The starting design was a 118-residue nanobody modelled against strands and neighbouring loops of a putative Zn-binding protein involved in type VI secretion, from Yersiniaceae.

Target sequence: MTKPIIVLGDKTDHGGVVTTACSGFKSQGSLVACEGDTVVCPQHGTTVIIGHAQGFSVGGKNVAREGDQTSCGARLIARHYSLSSGR

Starting nanobody: QVKLEESGGGLVQAGGSLRLSCAASGSVSSLNVVGWFRQAPGKEREFVADINLSGGLTYYADSVKGRFTIYRDNYKNTVYLQMNSLKPEDTAVYYCNAFDLRERKNYWGQGTQVTVSS

A model of the two together, with the target as the first chain:
């Protein structure tokens, strides 16, 4: 099963939002976020996307996917589904 | 180690403009992101805008996009928030936030009040 990728502007379960997508690559018109991109959290301030052991990369950076965590423990929530998911 | 001083808040009529300043001092060389959050009475703090200091990339909350502009002055270690077309719902205490990537640590200013009357 392929989890949706995270793009600029996606939210977290802490009410945060992804604010950078330094990969420079787009999926369906949206900039792809990767490990190390920033996520602002209303309670915790600026955080970073951390830690996923598996996935694919673009431009040498591991792509963030739904359910990946930020440094404050929030979980990323995707708003977009890729065409590779059959839709 | 990092001290943030906000200024530029005040009372303004709807449709007006203000410019907030966040001056950073101390150990500022590893700051990666500077931005603004705001908190209205009885509401949760919310993100407004930020700027990535390594490349100048900016991001805005949907509620302020097109009306607010964040930018920096490299000579003064200062980040500005230009707020145009202000609405009563923009009334809040605005907090500067700076993120030190090396320490993974956030610094906060004391806040500056912005009040927009109708």
């Amino acid at each position: 099963m392929t989890k949706p990728i995270i793009v600029l502007g996606d939210k977290t379960d802490h009410g945060g939002v992804v604010t950078t997508a330094c990969s420079g690559f787009k999926s369906q018109g949206s900039l792809v976020a990767c490990e190390g991109d920033t996520v602002v959290c209303p309670q915790h301030g600026t955080t970073v996307i951390i830690g996923h052991a598996q996935g694919f990369s673009v431009g040498g950076k591991n792509v963030a996917r739904e359910g990946d965590q930020t440094s404050c423990g929030a979980r990323l929530i995707a708003r977009h589904y890729s065409l590779s998911s059959g839709r | 180690q990092v001290k943030l001083e906000e200024s530029g808040g005040g009372l303004v009529q709807a449709g007006g403009s203000l410019r907030l300043s966040c001056a950073a001092s101390g150990s500022v060389s590893s700051l990666n992101v500077v931005g603004w959050f705001r908190q209205a009475p009885g509401k949760e703090r919310e993100f407004v805008a930020d700027i990535n200091l390594s490349g100048g990339l900016t991001y805005y909350a949907d509620s302020v996009k097109g009306r607010f502009t964040i930018y920096r002055d490299n000579y003064k270690n200062t980040v500005y928030l230009q707020m145009n077309s202000l609405k009563p719902e923009d009334t809040a205490v605005y907090y500067c936030n700076a993120f030190d990537l090396r320490e993974r640590k956030n610094y906060w200013g004391q806040g500056t009040q912005v009040t927009v009357s109708s």

All structures and binding outcomes here were computed predictions, not measurements. Residues are numbered sequentially along each chain, not by an antibody scheme.

The binder's CDR3 lay along target residues 44 to 48, hydrogen bonding through N97 and N106 and packing through F99, with V33 of CDR1 alongside. In CDR2, L57 met target T20, and Y59 covered target L8, G9, V17 and T19. Framework residues F37, F47 and W108 added packing, while R45 hydrogen bonded to the backbone of target P42 and Q43. Each round made one substitution in the incumbent, the best design so far.

## Round 1: V33E

V33E in CDR1 was predicted to destabilize the complex severely. Valine had rested against target T46, whereas the glutamate variant could not be placed with confidence. A longer, charged side chain may have been costly to bury there.

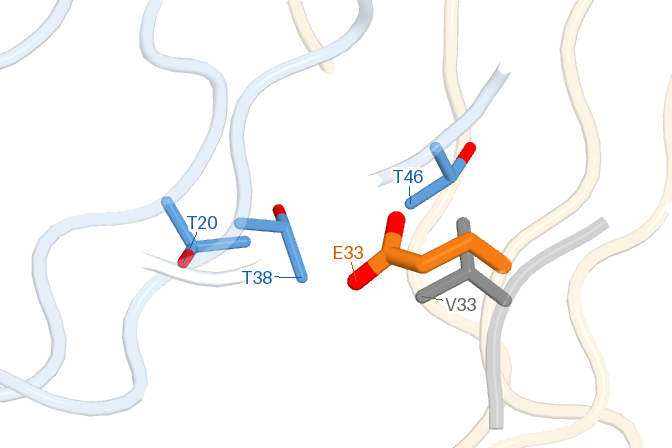
V33E near target T20, T38 and T46, with the old side chain gray, the new one orange and target residues blue. Here and below, any dashes link polar atoms that lie close in one sampled model; some don't hold up in repeat predictions, and the text doesn't count them.

## Round 2: N106T

A large destabilization was predicted for N106T in CDR3. Asparagine had hydrogen bonded to the backbone of target H44 and T46 and packed against G45. Threonine gave no reliable pose, perhaps because its shorter, branched side chain could not bridge those backbone groups.

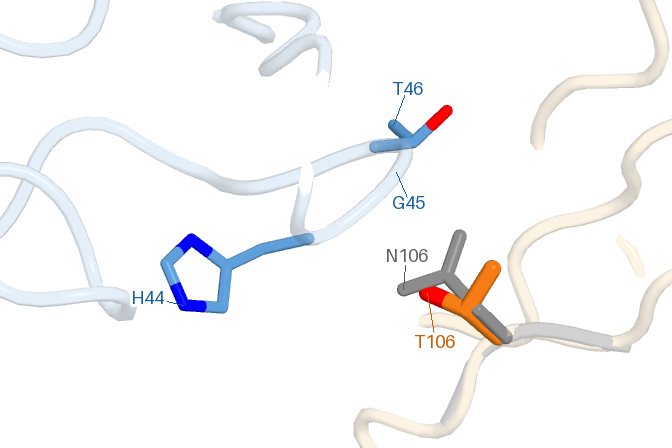
N106T laid onto the earlier pose, beside target H44, G45 and T46.

## Round 3: N106D

N106D was also predicted to destabilize the complex greatly, and its placement was uncertain. Aspartate has nearly the shape of asparagine but is charged and cannot donate a side-chain hydrogen bond. Together with threonine, it suggested that the target backbone at H44 and T46 favored the neutral amide.

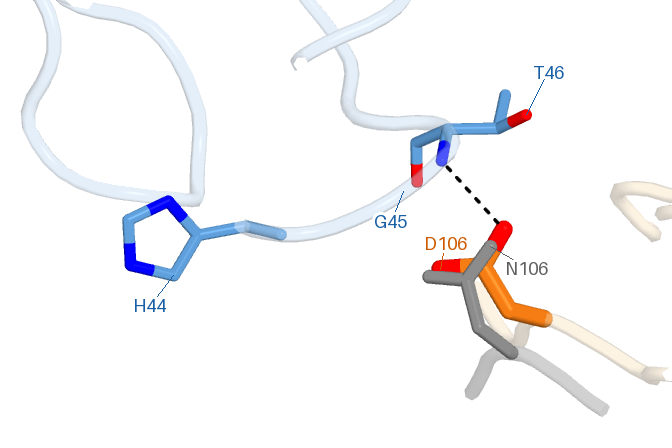
N106D with target H44, G45 and T46.

## Round 4: L57G

L57G in CDR2 left predicted stability about the same. Leucine had leaned on target T20, and glycine made no lasting contact, so that packing apparently contributed little on balance. The starting design remained the incumbent.

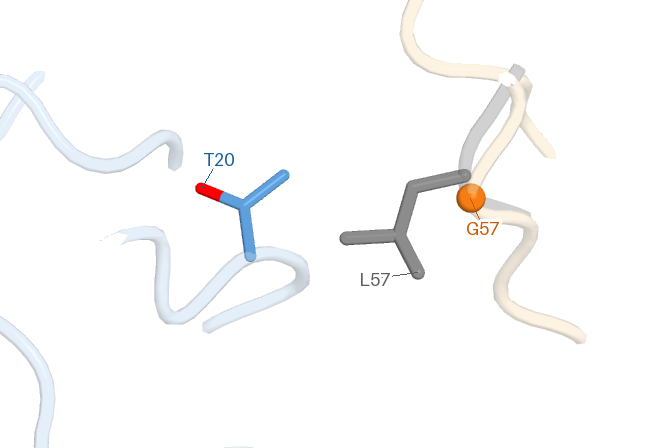
L57G beside target T20.

## Round 5: F99Q

In CDR3, F99Q was predicted to destabilize the complex sharply. The phenyl ring had covered target T46 and V48, and with glutamine no dependable pose emerged. A flexible polar amide was probably a poor partner for their methyl groups.

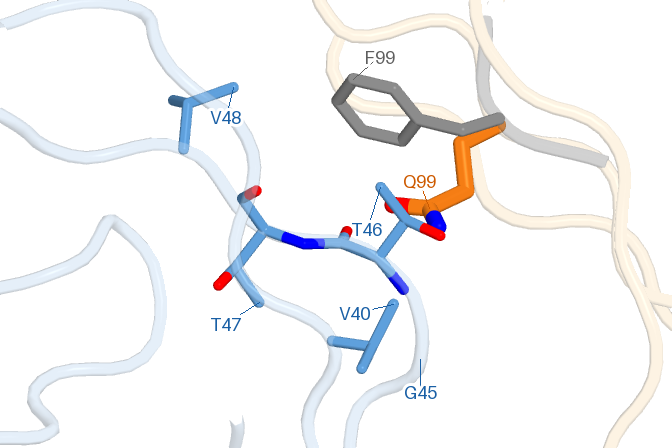
F99Q laid onto the earlier pose, near target V40 and G45 to V48.

## Round 6: N97S

The prediction for N97S in CDR3 was a much less stable complex. Asparagine had hydrogen bonded to target T46, while the serine variant had no trustworthy placement. Serine can form hydrogen bonds too, but it may have been too short to make this one.

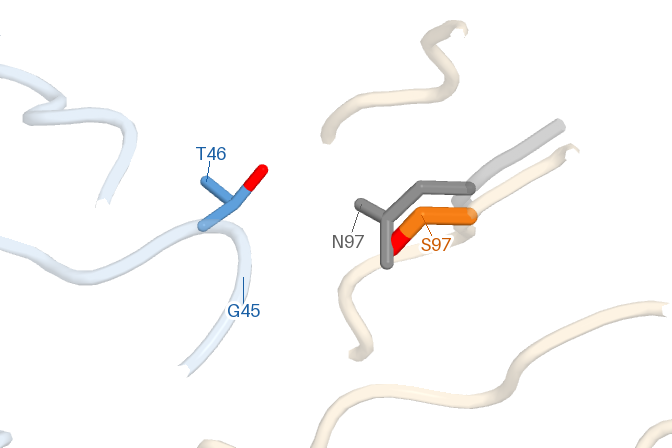
N97S with target G45 and T46.

## Round 7: F99T

F99T was predicted to be strongly destabilizing, and the nanobody could not be positioned reliably. Threonine's single methyl group likely offered too little surface to replace a ring spanning target T46 and V48.

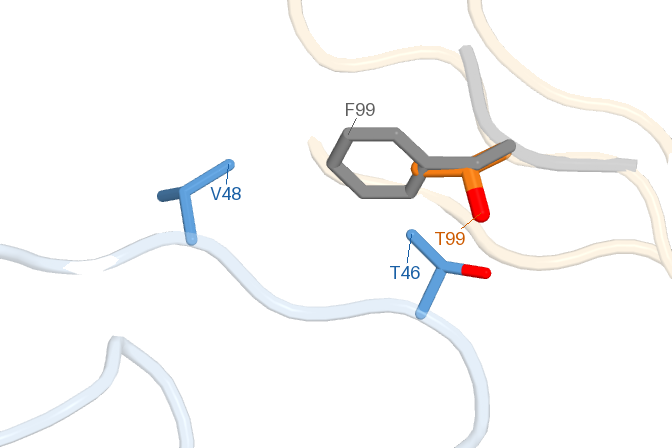
F99T laid onto the earlier pose, beside target T46 and V48.

## Round 8: L57T

L57T was predicted to stabilize the complex, and this variant became the incumbent. Leucine's packing against target T20 disappeared, and threonine formed no persistent contact in its place, so the contacts did not explain the gain. Since glycine had been neutral, removing leucine seemed insufficient. Threonine's polarity or its preference for extended backbone may have helped.

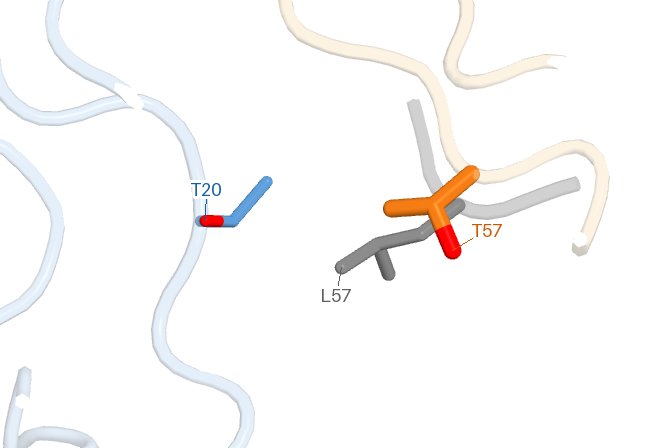
L57T beside target T20.

## Round 9: F99I

Made in the incumbent carrying L57T, F99I was predicted to destabilize the complex heavily. No convincing pose remained to replace the ring's packing on target T46 and V48. Isoleucine is nonpolar but branched and smaller, which suggested that hydrophobicity alone was not enough.

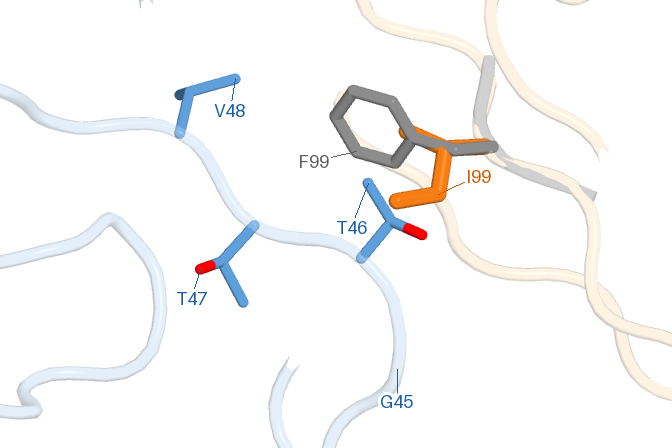
F99I laid onto the earlier pose, along target G45 to V48.

## Round 10: K105E

The CDR3 charge reversal K105E was predicted to destabilize the complex. Neither lysine nor glutamate held a steady contact with the target, yet the nanobody adopted a different pose. An indirect effect on loop shape or electrostatics was possible, but the contacts gave no answer.

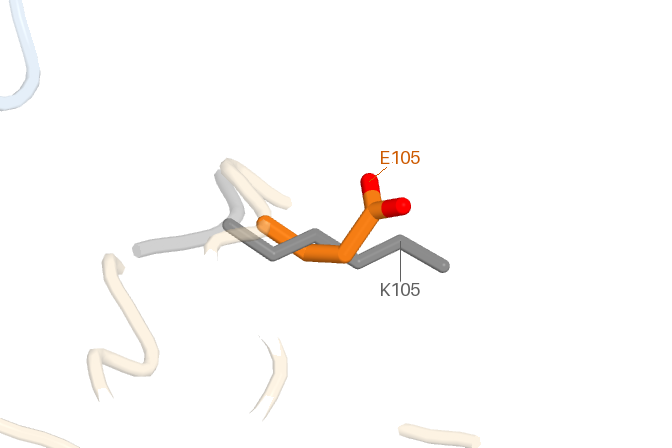
K105E with the old binder laid onto the new pose and no target residue close enough to draw.

## Round 11: F99L

F99L brought a large predicted loss of stability. Leucine kept the contact with target T46 but lost V48. New hydrogen bonds, from binder D50 to target T19 and from binder N97 to the backbone of target T46, did not compensate. With glutamine, threonine and isoleucine also faring badly, the position appeared to need the breadth of a flat aromatic ring.

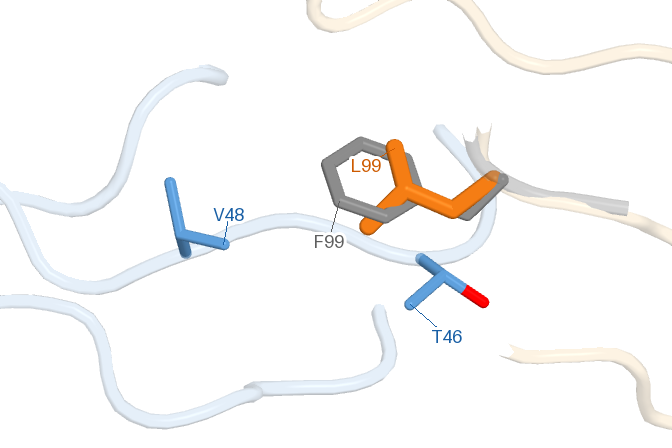
F99L with target T46 and V48.

## Round 12: N52S

Predicted stability hardly moved with N52S in CDR2, and it was not retained. Asparagine had only grazed target T20, and serine made no regular contact. Binder D50 gained packing and a hydrogen bond with target T19, and binder Y59 reached target G9, without any net benefit.

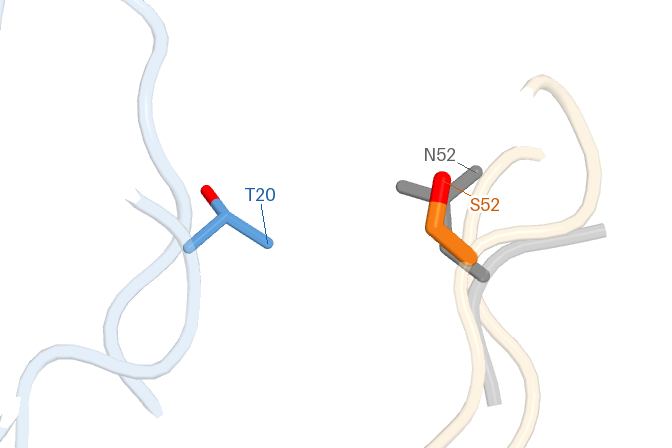
N52S beside target T20.

## Round 13: L101F

L101F in CDR3 was predicted neither to stabilize nor to destabilize the complex appreciably, so the incumbent stood. Leucine had just brushed target V48, and the larger ring found no consistent partner. The extra nonpolar surface apparently went unused.

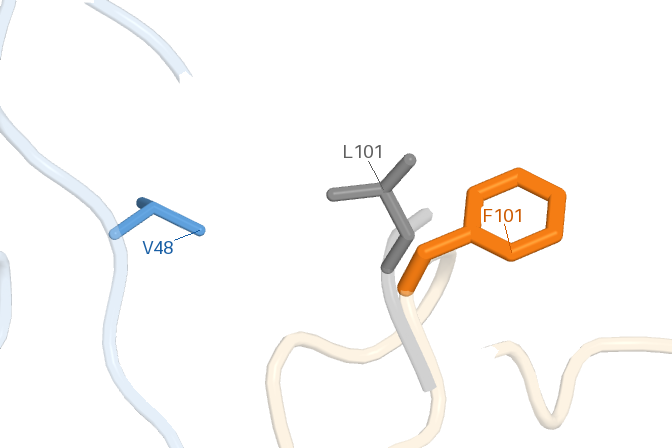
L101F near target V48.

## Round 14: Y59F

With Y59F in CDR2, the complex was predicted to be about as stable as before, and tyrosine was kept. Phenylalanine preserved the packing on target L8, V17 and T19 and added G9. The ring therefore seemed to supply the contact, with little help from the hydroxyl.

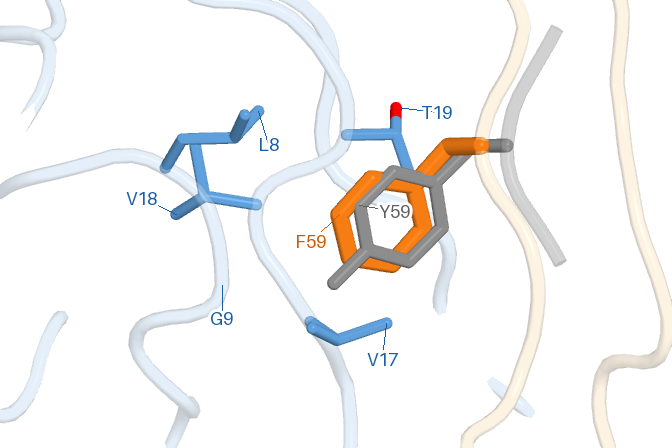
Y59F among target L8, G9, V17, V18 and T19.

## Round 15: D50L

D50L in CDR2 was predicted to destabilize the complex severely. Aspartate had made only glancing contact with target T19 and V40, yet the leucine variant had no reliable pose. Such light contacts did not account for the loss. Leucine may have crowded the interface or disturbed polar interactions within the nanobody.

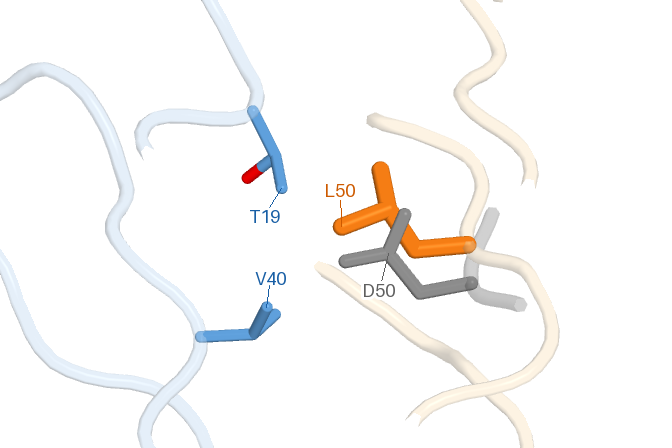
D50L with target T19 and V40.

## Round 16: L101A

A more stable complex was predicted for L101A, which joined L57T in the incumbent. Alanine gave up leucine's faint touch on target V48 and made no steady contact itself. Elsewhere, binder F99 gained packing on target T47, while binder V33 lost target T46. Given that phenylalanine had brought no benefit here, a small side chain may have let CDR3 settle more favorably.

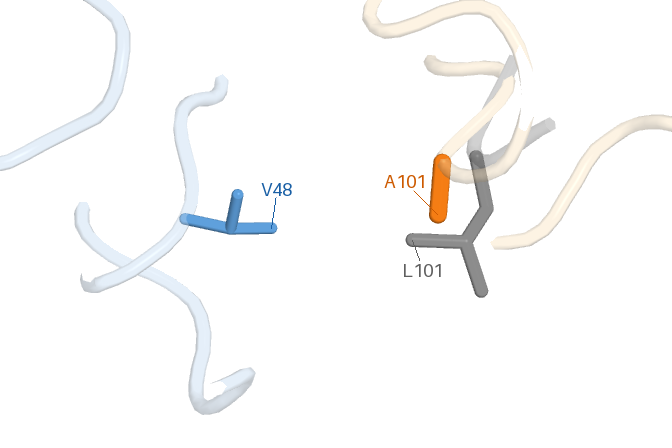
L101A near target V48.

## Round 17: R104L

R104L in CDR3 made little difference to predicted stability and was not carried forward. Arginine had packed against target V48, whereas leucine lay against target S71. One peripheral contact seemed to replace another, with no evident need for the positive charge.

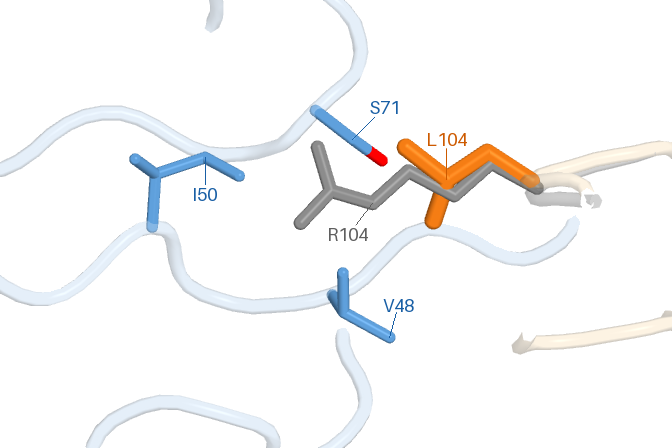
R104L with target V48, I50 and S71.

## The resulting design and the target's preferences

The best design carried L57T and L101A. It was predicted to form a far more stable complex than the start, with moderate confidence in the modelled interface.

Final nanobody: QVKLEESGGGLVQAGGSLRLSCAASGSVSSLNVVGWFRQAPGKEREFVADINLSGGTTYYADSVKGRFTIYRDNYKNTVYLQMNSLKPEDTAVYYCNAFDARERKNYWGQGTQVTVSS

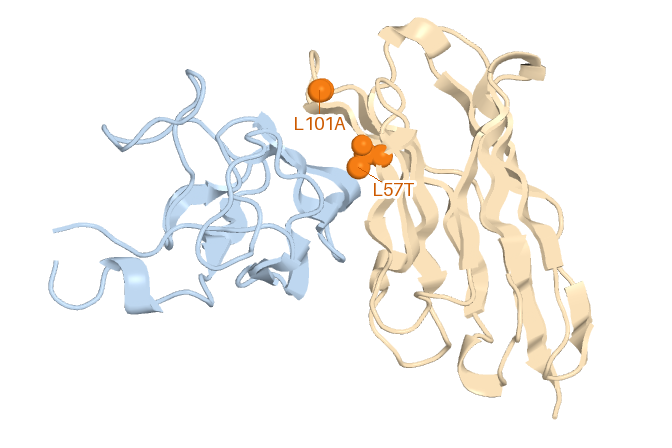
The whole final complex, with the target pale blue, the binder pale orange and the side chains changed by L57T and L101A as orange spheres.

The predictions favored a CDR3 that met the target's H44 to V48 stretch with two amides and a ring. Binder N106 hydrogen bonded to the target backbone, N97 hydrogen bonded to target T46, and F99 covered target T46, T47 and V48. At binder position 59, either tyrosine or phenylalanine suited the patch of target L8, V17 and T19. Framework F37, R45, F47 and W108 completed the interface, though none was varied.

At the binder's margins, the predictions favored threonine at 57 and alanine at 101, although neither held a steady target contact, and they tolerated serine at 52 and leucine at 104. They argued against glutamate at 33 or 105, leucine at 50, shortening either CDR3 asparagine or making N106 acidic, and exchanging the F99 ring for a polar or aliphatic side chain.